The target is endoribonuclease L-PSP, with this sequence: MRDRAQHIAGRAMTDIVRSAPEIGYLSPQSFAELGISQTVTAGGTVYVSGIAPLTPEFDVVGPDLAEQLRFVLDVLDRSLVAAGTDRTRLVAWTIYARDLTALSGCLPMLRDWVGEHRPASTWIGAAGFIHPAQLIELTATAVI

Our starting binder is an antibody Fv: VH: QVQLQQWGAGLLKPSETLSLTCGVYGETSILPYWSWVRQPPGKRLEWIGEIDRSGSTNYHPSLKSRVTISLDMSKNQFSLNLTSVTAADTAVYFCARRLKVPRGPFRPWGQGTLVTVSS VL: DIQMTQSPSFVSASVGDRVTITCRASQGIDSYLAWYQQKPGKAPKLVIYAADRLKSGVPSRFSGSGSGTEFTLTISSLQPEDFATYYCQHSYNGISFGQGTKLEIK

Predicted starting complex, target first:
Amino acid sequence: MRDRAQHIAGRAMTDIVRSAPEIGYLSPQSFAELGISQTVTAGGTVYVSGIAPLTPEFDVVGPDLAEQLRFVLDVLDRSLVAAGTDRTRLVAWTIYARDLTALSGCLPMLRDWVGEHRPASTWIGAAGFIHPAQLIELTATAVI
Amino acid sequence: QVQLQQWGAGLLKPSETLSLTCGVYGETSILPYWSWVRQPPGKRLEWIGEIDRSGSTNYHPSLKSRVTISLDMSKNQFSLNLTSVTAADTAVYFCARRLKVPRGPFRPWGQGTLVTVSS
Amino acid sequence: DIQMTQSPSFVSASVGDRVTITCRASQGIDSYLAWYQQKPGKAPKLVIYAADRLKSGVPSRFSGSGSGTEFTLTISSLQPEDFATYYCQHSYNGISFGQGTKLEIK
């Protein structure tokens, strides 16, 4: 006979919650048209789709890497909050950048953003993105 | 950010071929359709057809037998050919980018070209 | 073929007025509807997409609403630059435009 905690955890472990919240990023309709969720929560883990520095009309938010990164980090924060968690619960991220040397110049912004809650981190040089002026994209995993 | 500018001959005789070109200036995502829309004098806008980056075309059924839209990736240009024109084809012709995501709106538009088919 | 019918065909209004324009689809188009402003001799300009989303840079006095078959464009306080012809357009199954609504100064 499962105890109460095991019974609750068992139901939570089987639920998959797919979300595309209205947070001033791509619309729920755009995510549906792309065939993706903005976040998926399963088993207490939040999976965040790649966040691009794009307006709802799929234009880049600005020409500078720092501006694009600031936008992506802000959207990540809002995505985690909408999923019922926050940046202190961030476990891992992968940062795709066109120029890793330029990304290294943004280390103070990344460090300040994570504070003491440093995620497992991977940096990958990317040849291209959905928009030719896009310089960065970030995917992440967090826990509830 | 992206701009469209269009050119081509504006005066045709019946049975000639309408030929217009649209230049794409600036950067855009890989998700658009490149489209032609026309507006007969004093009438509503009429979608003609479009082409995507893969070269896939879609044409209005009433024009399909006479229309060809082409994409030249090396010049960042796309074109409209409409064969066997009549006076009914007199209109202002616009090129426009139609968004694939979010689905459906046209932005930006070219400046328009008045094409007159003499009687 | 999905037919788009606008009403009214013509609006006479004063600066500061609230104006509402209706677009009706002959069958359901979900929220795949856009609104355009066109001035004489100019290309159309996108105002609203996805029925209710304001295009970046368009003044907030413009708003859109509706889904399915009935849609509205509202200008909450009419300005001199808003006098134009307005078109709706669907992109559900094919693409077609409404006949237009001409908004003129009273």

We number each chain sequentially, marking heavy and light residues H: and L: and leaving target residues unprefixed. The site includes a helical stretch with Gln29, Ser30, Glu33 and Leu34, and loops bearing acidic Glu22, Glu57 and Asp59 and nonpolar Phe58, Ile130 and Pro132. Every structure here is computed rather than measured, as is every gain, loss or tie.

We begin with H:R107S/L:S56N. H:Arg107, in CDR-H3, forms a salt bridge with Asp59, while L:Ser56, in CDR-L2, hydrogen-bonds to Glu57. The result is a large predicted loss against the starting design. No reliable pose emerges, though losing a positive charge beside an acidic loop is a plausible cause.

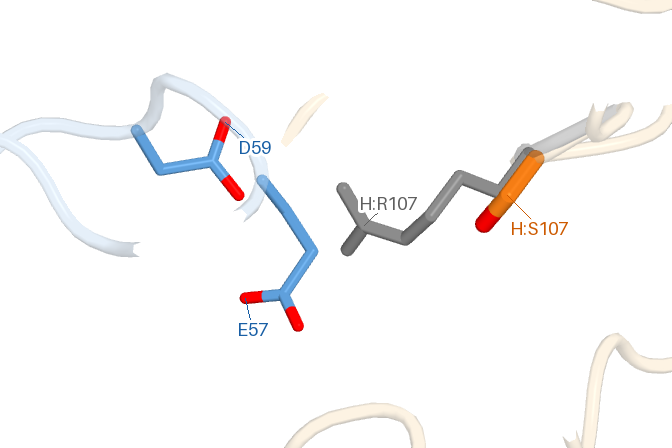
H:R107S is overlaid on the earlier pose near Glu57 and Asp59, with the old side chain gray, the new orange and target residues blue. Here and below, any dashes link polar atoms that lie close in one sampled model; a bond that most other predictions lack is treated as absent in the text.

Again from the start, we try H:L31I/H:P102G/L:R53K. H:Leu31, in CDR-H1, touches Phe58 and Ile130; H:Pro102, in CDR-H3, rests on Glu57 and Phe58; L:Arg53, in CDR-L2, pairs with Glu22 and touches Ser27. By the model, this mutant is less likely to bind. Isoleucine keeps both partners and lysine keeps the salt bridge, but glycine only grazes the helix. Proline's packing and rigidity may be what is missing.

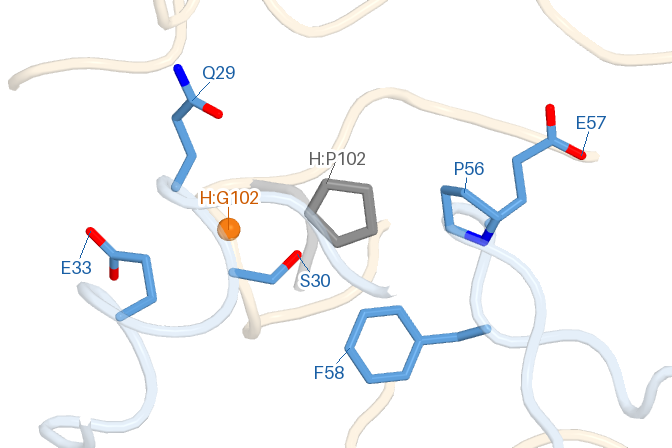
H:P102G is shown with Ser30, Glu33, Glu57 and Phe58.

H:P102L/H:R107Q replaces that same proline on Glu57 and Phe58, along with the arginine paired with Asp59. The predicted loss is large, and the binder cannot be placed with confidence. Glutamine cannot form a salt bridge, which may matter, but either edit could contribute.

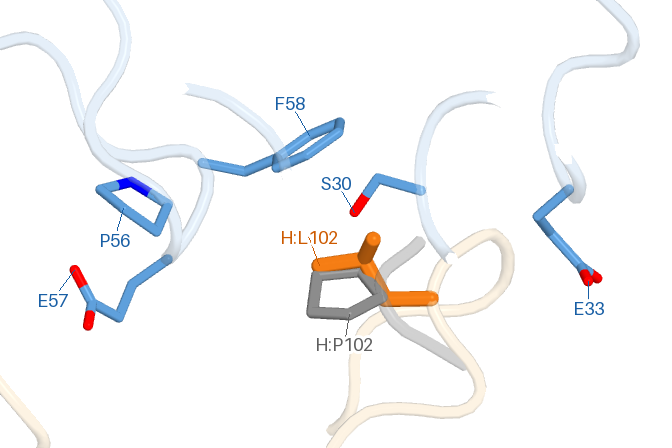
H:P102L appears beside Glu57 and Phe58.

Now take H:S29P/H:V101I/L:S56A. H:Ser29, in CDR-H1, brushes Phe58 and the Ile130 loop; H:Val101, in CDR-H3, sits against Ser30, Leu34 and Phe58; L:Ser56 bonds to Glu57. This is a predicted gain, and all three edits enter the running best. Proline meets His131, isoleucine contacts Glu33 and Leu34, and alanine bonds to Glu57 through its backbone. H:Arg107 also gains a hydrogen bond to the Glu57 backbone. Proline may steady its loop, though we cannot apportion the credit.

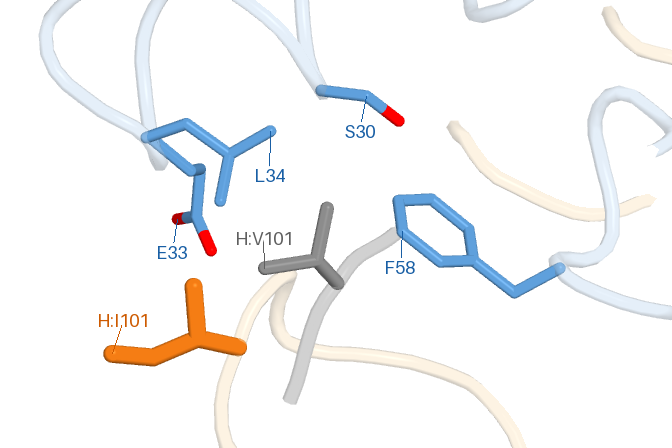
H:V101I is drawn with Ser30, Glu33, Leu34 and Phe58.

In H:I101L/H:P102K/L:Y32L, we change the isoleucine on Glu33 and Leu34, the proline on Phe58, and a CDR-L1 tyrosine that lies against Gln29 and hydrogen-bonds to Glu33. The model finds binding far less likely and offers no trustworthy pose. Reshaping three contacts around one helix may spoil the fit.

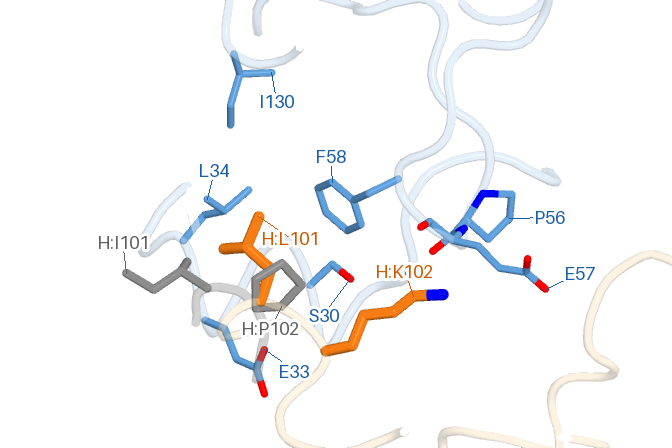
H:I101L/H:P102K is shown near Glu33, Leu34 and Phe58.

Next comes L:S31T/L:Y49F. L:Ser31, in CDR-L1, hardly reaches Gln29, and framework residue L:Tyr49 leans on Glu57. We get a predicted loss. Yet threonine hydrogen-bonds to Gln29 and phenylalanine contacts Pro56 and Glu57, so the contacts do not explain it.

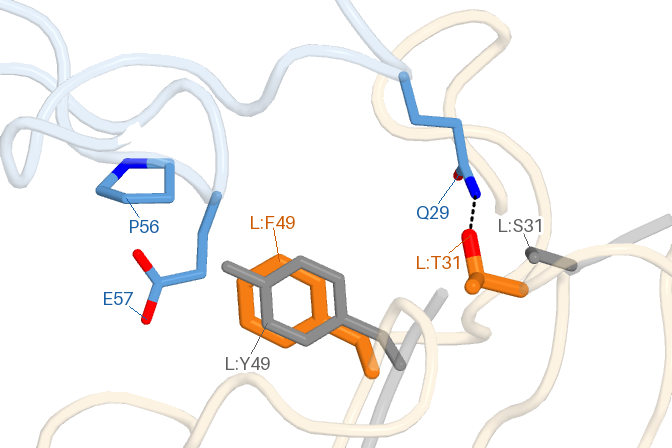
L:S31T/L:Y49F appears with Gln29, Pro56 and Glu57.

H:R107Y/L:Y32D exchanges the arginine holding Asp59 and the Glu57 backbone, and the tyrosine on Gln29 and Glu33. A large predicted loss follows, with no dependable pose. Removing a positive charge and adding a negative one probably suits this acidic surface poorly.

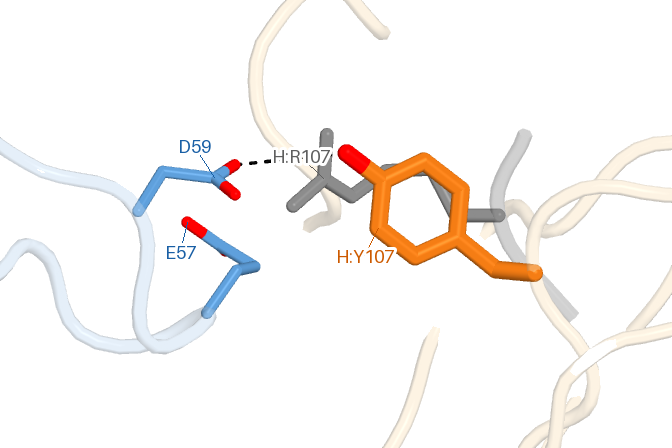
H:R107Y is drawn beside Glu57 and Asp59.

Consider H:R103Y/L:S31A/L:Y32T. H:Arg103, in CDR-H3, holds Glu33 by a salt bridge and a backbone hydrogen bond; L:Ser31 skims Gln29; L:Tyr32 contacts both target residues. This mutant is much less likely to bind, by the model. Its pose is uncertain, but replacing two partners of Glu33 could loosen the hold on the helix.

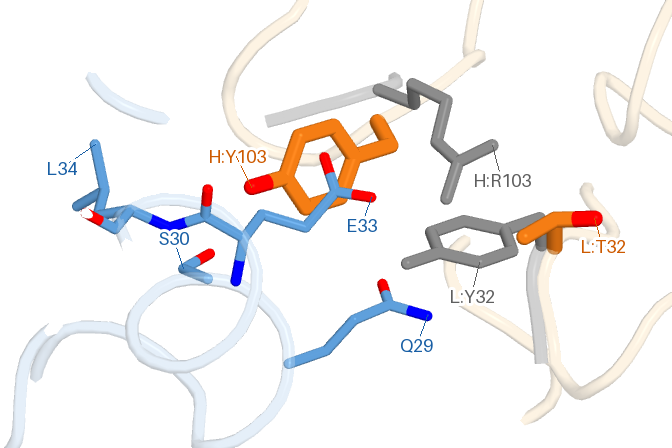
H:R103Y/L:Y32T is overlaid on the earlier pose near Gln29 and Glu33.

With H:T28Y/H:P32N we return to CDR-H1, where H:Thr28 grazes His131 and Pro132 and H:Pro32 has no lasting target contact. The model makes binding more likely, and this becomes the running best. Tyrosine only brushes Pro132 and asparagine finds no steady partner, but H:Leu31 now packs against Phe58 and Ile130, and H:Pro102 against Glu57. The benefit may be indirect, through loop shape.

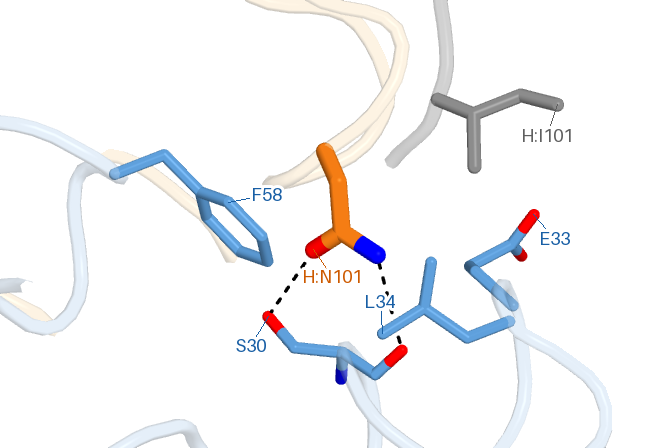
H:I101N is shown with Ser30, Glu33, Leu34 and Phe58.

That H:I101N edit belongs to H:I101N/L:L54R, a mutant made just before H:T28Y/H:P32N and compared with the earlier running best. There, H:Ile101 contacts Glu33 and Leu34, and L:Leu54, in CDR-L2, skims Glu57. It gives a predicted loss. Asparagine hydrogen-bonds to Ser30 and touches Phe58 but gives up Leu34, while arginine remains marginal. Polar bonds may be a poor substitute for nonpolar packing here, and we continue from the design carrying H:T28Y/H:P32N.

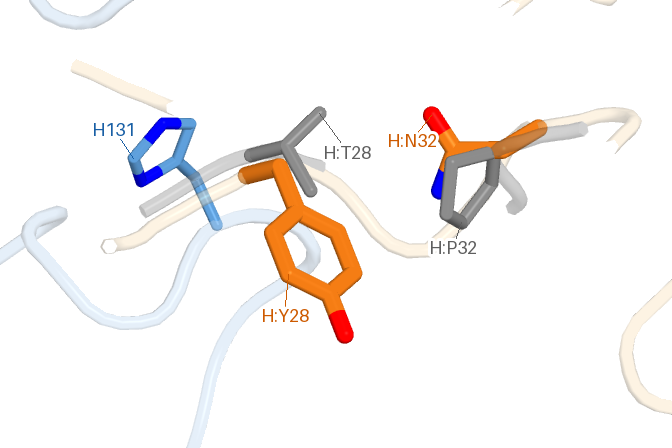
H:T28Y/H:P32N appears with His131.

H:E27W/H:L31M/H:I101W alters the CDR-H1 glutamate on Pro132, the leucine on Phe58 and Ile130, and the isoleucine now nestled among Ser30, Glu33, Leu34 and Phe58. The predicted loss is large, leaving no reliable pose. Tryptophan may be too bulky for the space H:Ile101 fills.

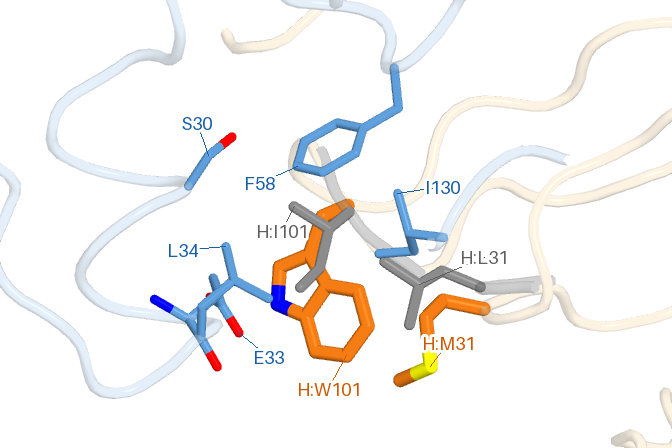
H:L31M/H:I101W is overlaid on the earlier pose near Leu34, Phe58 and Ile130.

In H:I30L/H:P102L, the old CDR-H1 isoleucine touches Ile130 and the proline touches Glu57. Binding becomes less likely, by the model. Both leucines keep those partners and add backbone hydrogen bonds, but H:Ile101, H:Arg103 and L:Tyr32 each lose some packing against the helix. Those shifts may outweigh the new contacts.

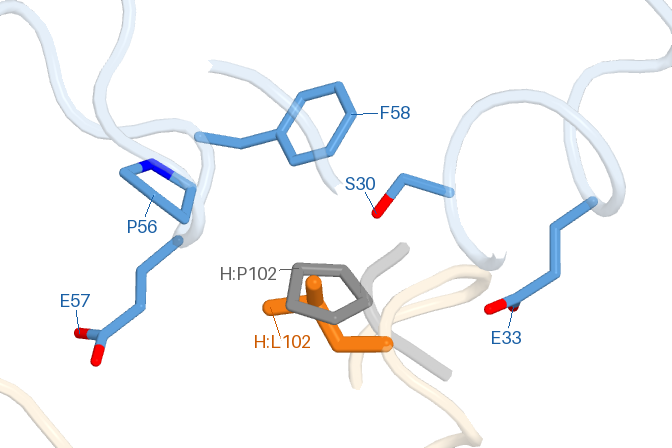
H:P102L is drawn with Glu33, Glu57 and Phe58.

H:R107K/L:R53K swaps the arginines paired with Asp59 and Glu22, respectively. The prediction is essentially unchanged, and the running best stays. Both lysines keep those salt bridges, and H:Lys107 adds one to Glu57, suggesting that charge matters more here than arginine's shape.

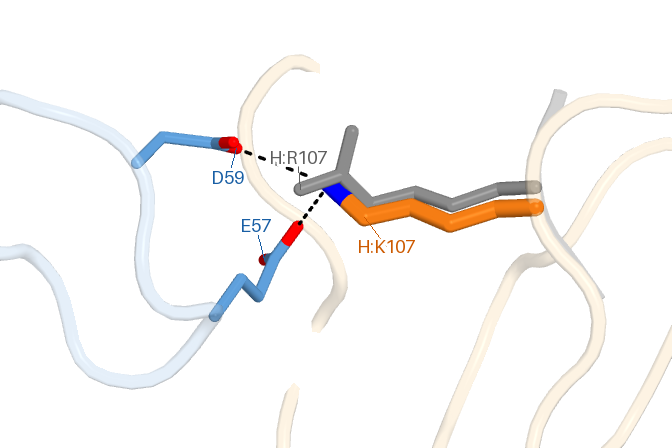
H:R107K is shown beside Glu57 and Asp59.

Now H:P29F/H:R103P. H:Pro29 has no steady contact at this stage, while H:Arg103 packs and pairs with Glu33. We see a large predicted loss. Phenylalanine finds no lasting partner; the new proline touches Gln29 and Glu33 without a salt bridge, and L:Tyr32 loses its Gln29 packing and Glu33 hydrogen bond. A disturbed fit along the helix seems a likely cause.

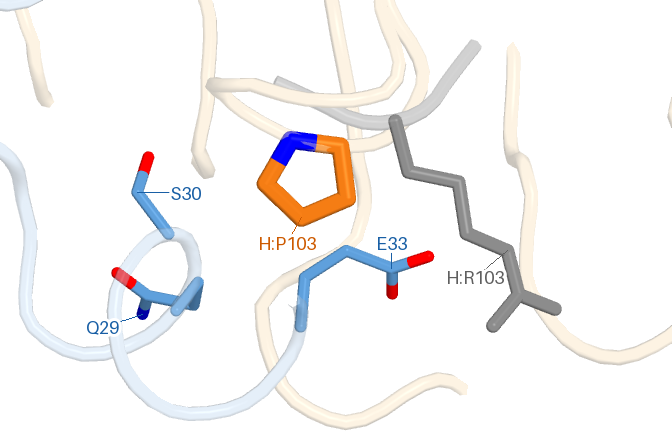
H:R103P appears with Gln29, Ser30 and Glu33.

H:E27M/H:I101V changes the glutamate on Pro132 and the isoleucine among Ser30, Glu33, Leu34 and Phe58. A predicted gain makes this the running best. Methionine reaches Pro132 and Ala133, and valine keeps isoleucine's partners. H:Arg103 trades its Glu33 salt bridge for a backbone hydrogen bond, and L:Tyr32 loses its bond to Glu33, so neither lost interaction seems essential. Methionine may suit its nonpolar neighbours better, though its effect is not isolated.

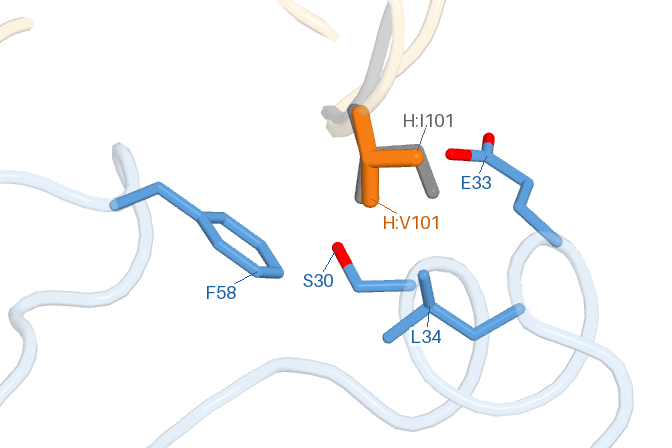
H:I101V is drawn with Ser30, Glu33, Leu34 and Phe58.

In H:Y28F/L:R53L, we replace a tyrosine brushing His131 and Pro132, and the arginine paired with Glu22. By the model, binding is far less likely. Phenylalanine's backbone bonds to His131, but leucine only skims the Glu22 region, and H:Pro29 and H:Ile30 lose their His131 packing and Ile130 backbone bond, respectively. The missing salt bridge probably contributes.

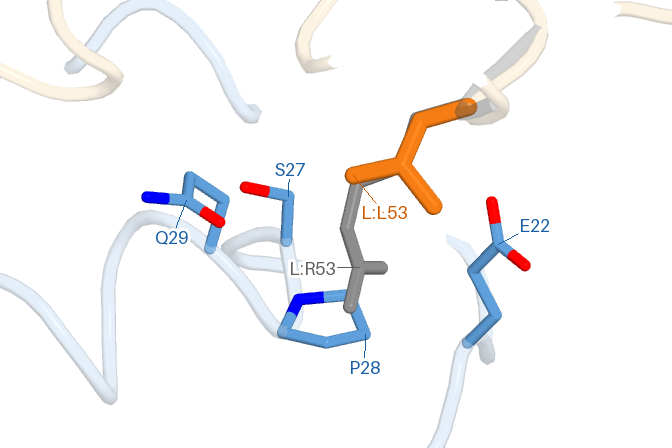
L:R53L is shown near Glu22 and Ser27, with the old binder overlaid on the new pose.

H:M27E/H:P29G/H:I30L edits the methionine on Pro132 and Ala133, the proline on His131, and the isoleucine that packs and bonds with Ile130. The outcome is a predicted loss. Glutamate and leucine keep those contacts, whereas glycine only grazes the target loop. Lost proline packing, added flexibility or the restored charge could each play a part.

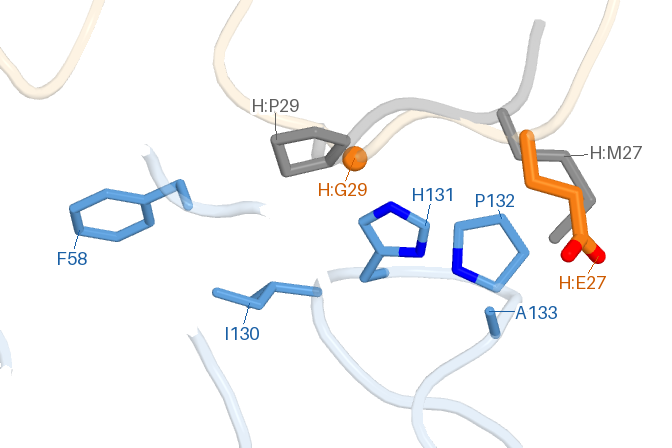
H:M27E/H:P29G appears with His131, Pro132 and Ala133.

The overall best therefore carries H:E27M/H:T28Y/H:S29P/H:P32N/L:S56A, with H:Val101 restored. By the model, it is far more likely to bind than the start, and its interface is confidently predicted.

Here is its sequence: VH: QVQLQQWGAGLLKPSETLSLTCGVYGMYPILNYWSWVRQPPGKRLEWIGEIDRSGSTNYHPSLKSRVTISLDMSKNQFSLNLTSVTAADTAVYFCARRLKVPRGPFRPWGQGTLVTVSS VL: DIQMTQSPSFVSASVGDRVTITCRASQGIDSYLAWYQQKPGKAPKLVIYAADRLKAGVPSRFSGSGSGTEFTLTISSLQPEDFATYYCQHSYNGISFGQGTKLEIK

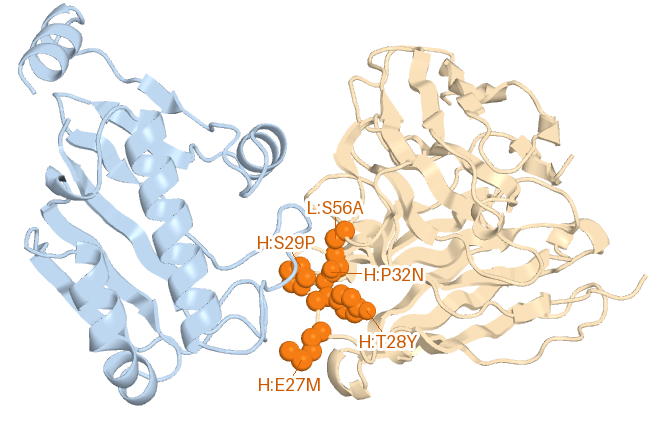
The final complex shows the target in pale blue and the binder in pale orange, with side chains that differ from the start as orange spheres.

So what does this target want? The predictions favor positive charges at H:107 and L:53, facing Asp59 and Glu22, with either arginine or lysine. They favor valine or isoleucine at H:101 against Leu34, proline at H:102 against Glu57 and Phe58, and keeping H:Arg103 and L:Tyr32 by the helix. Along Ile130 to Ala133, they favor nonpolar packing from H:Met27, H:Pro29, H:Ile30 and H:Leu31, while L:Tyr49 and the backbone of L:Ala56 meet Glu57.

They argue against neutralizing H:107 or L:53, putting a bulky or polar residue at H:101, placing an acid near Glu33, or trading the contacting prolines for glycine. Because every mutant combines edits, each of these preferences remains an inference.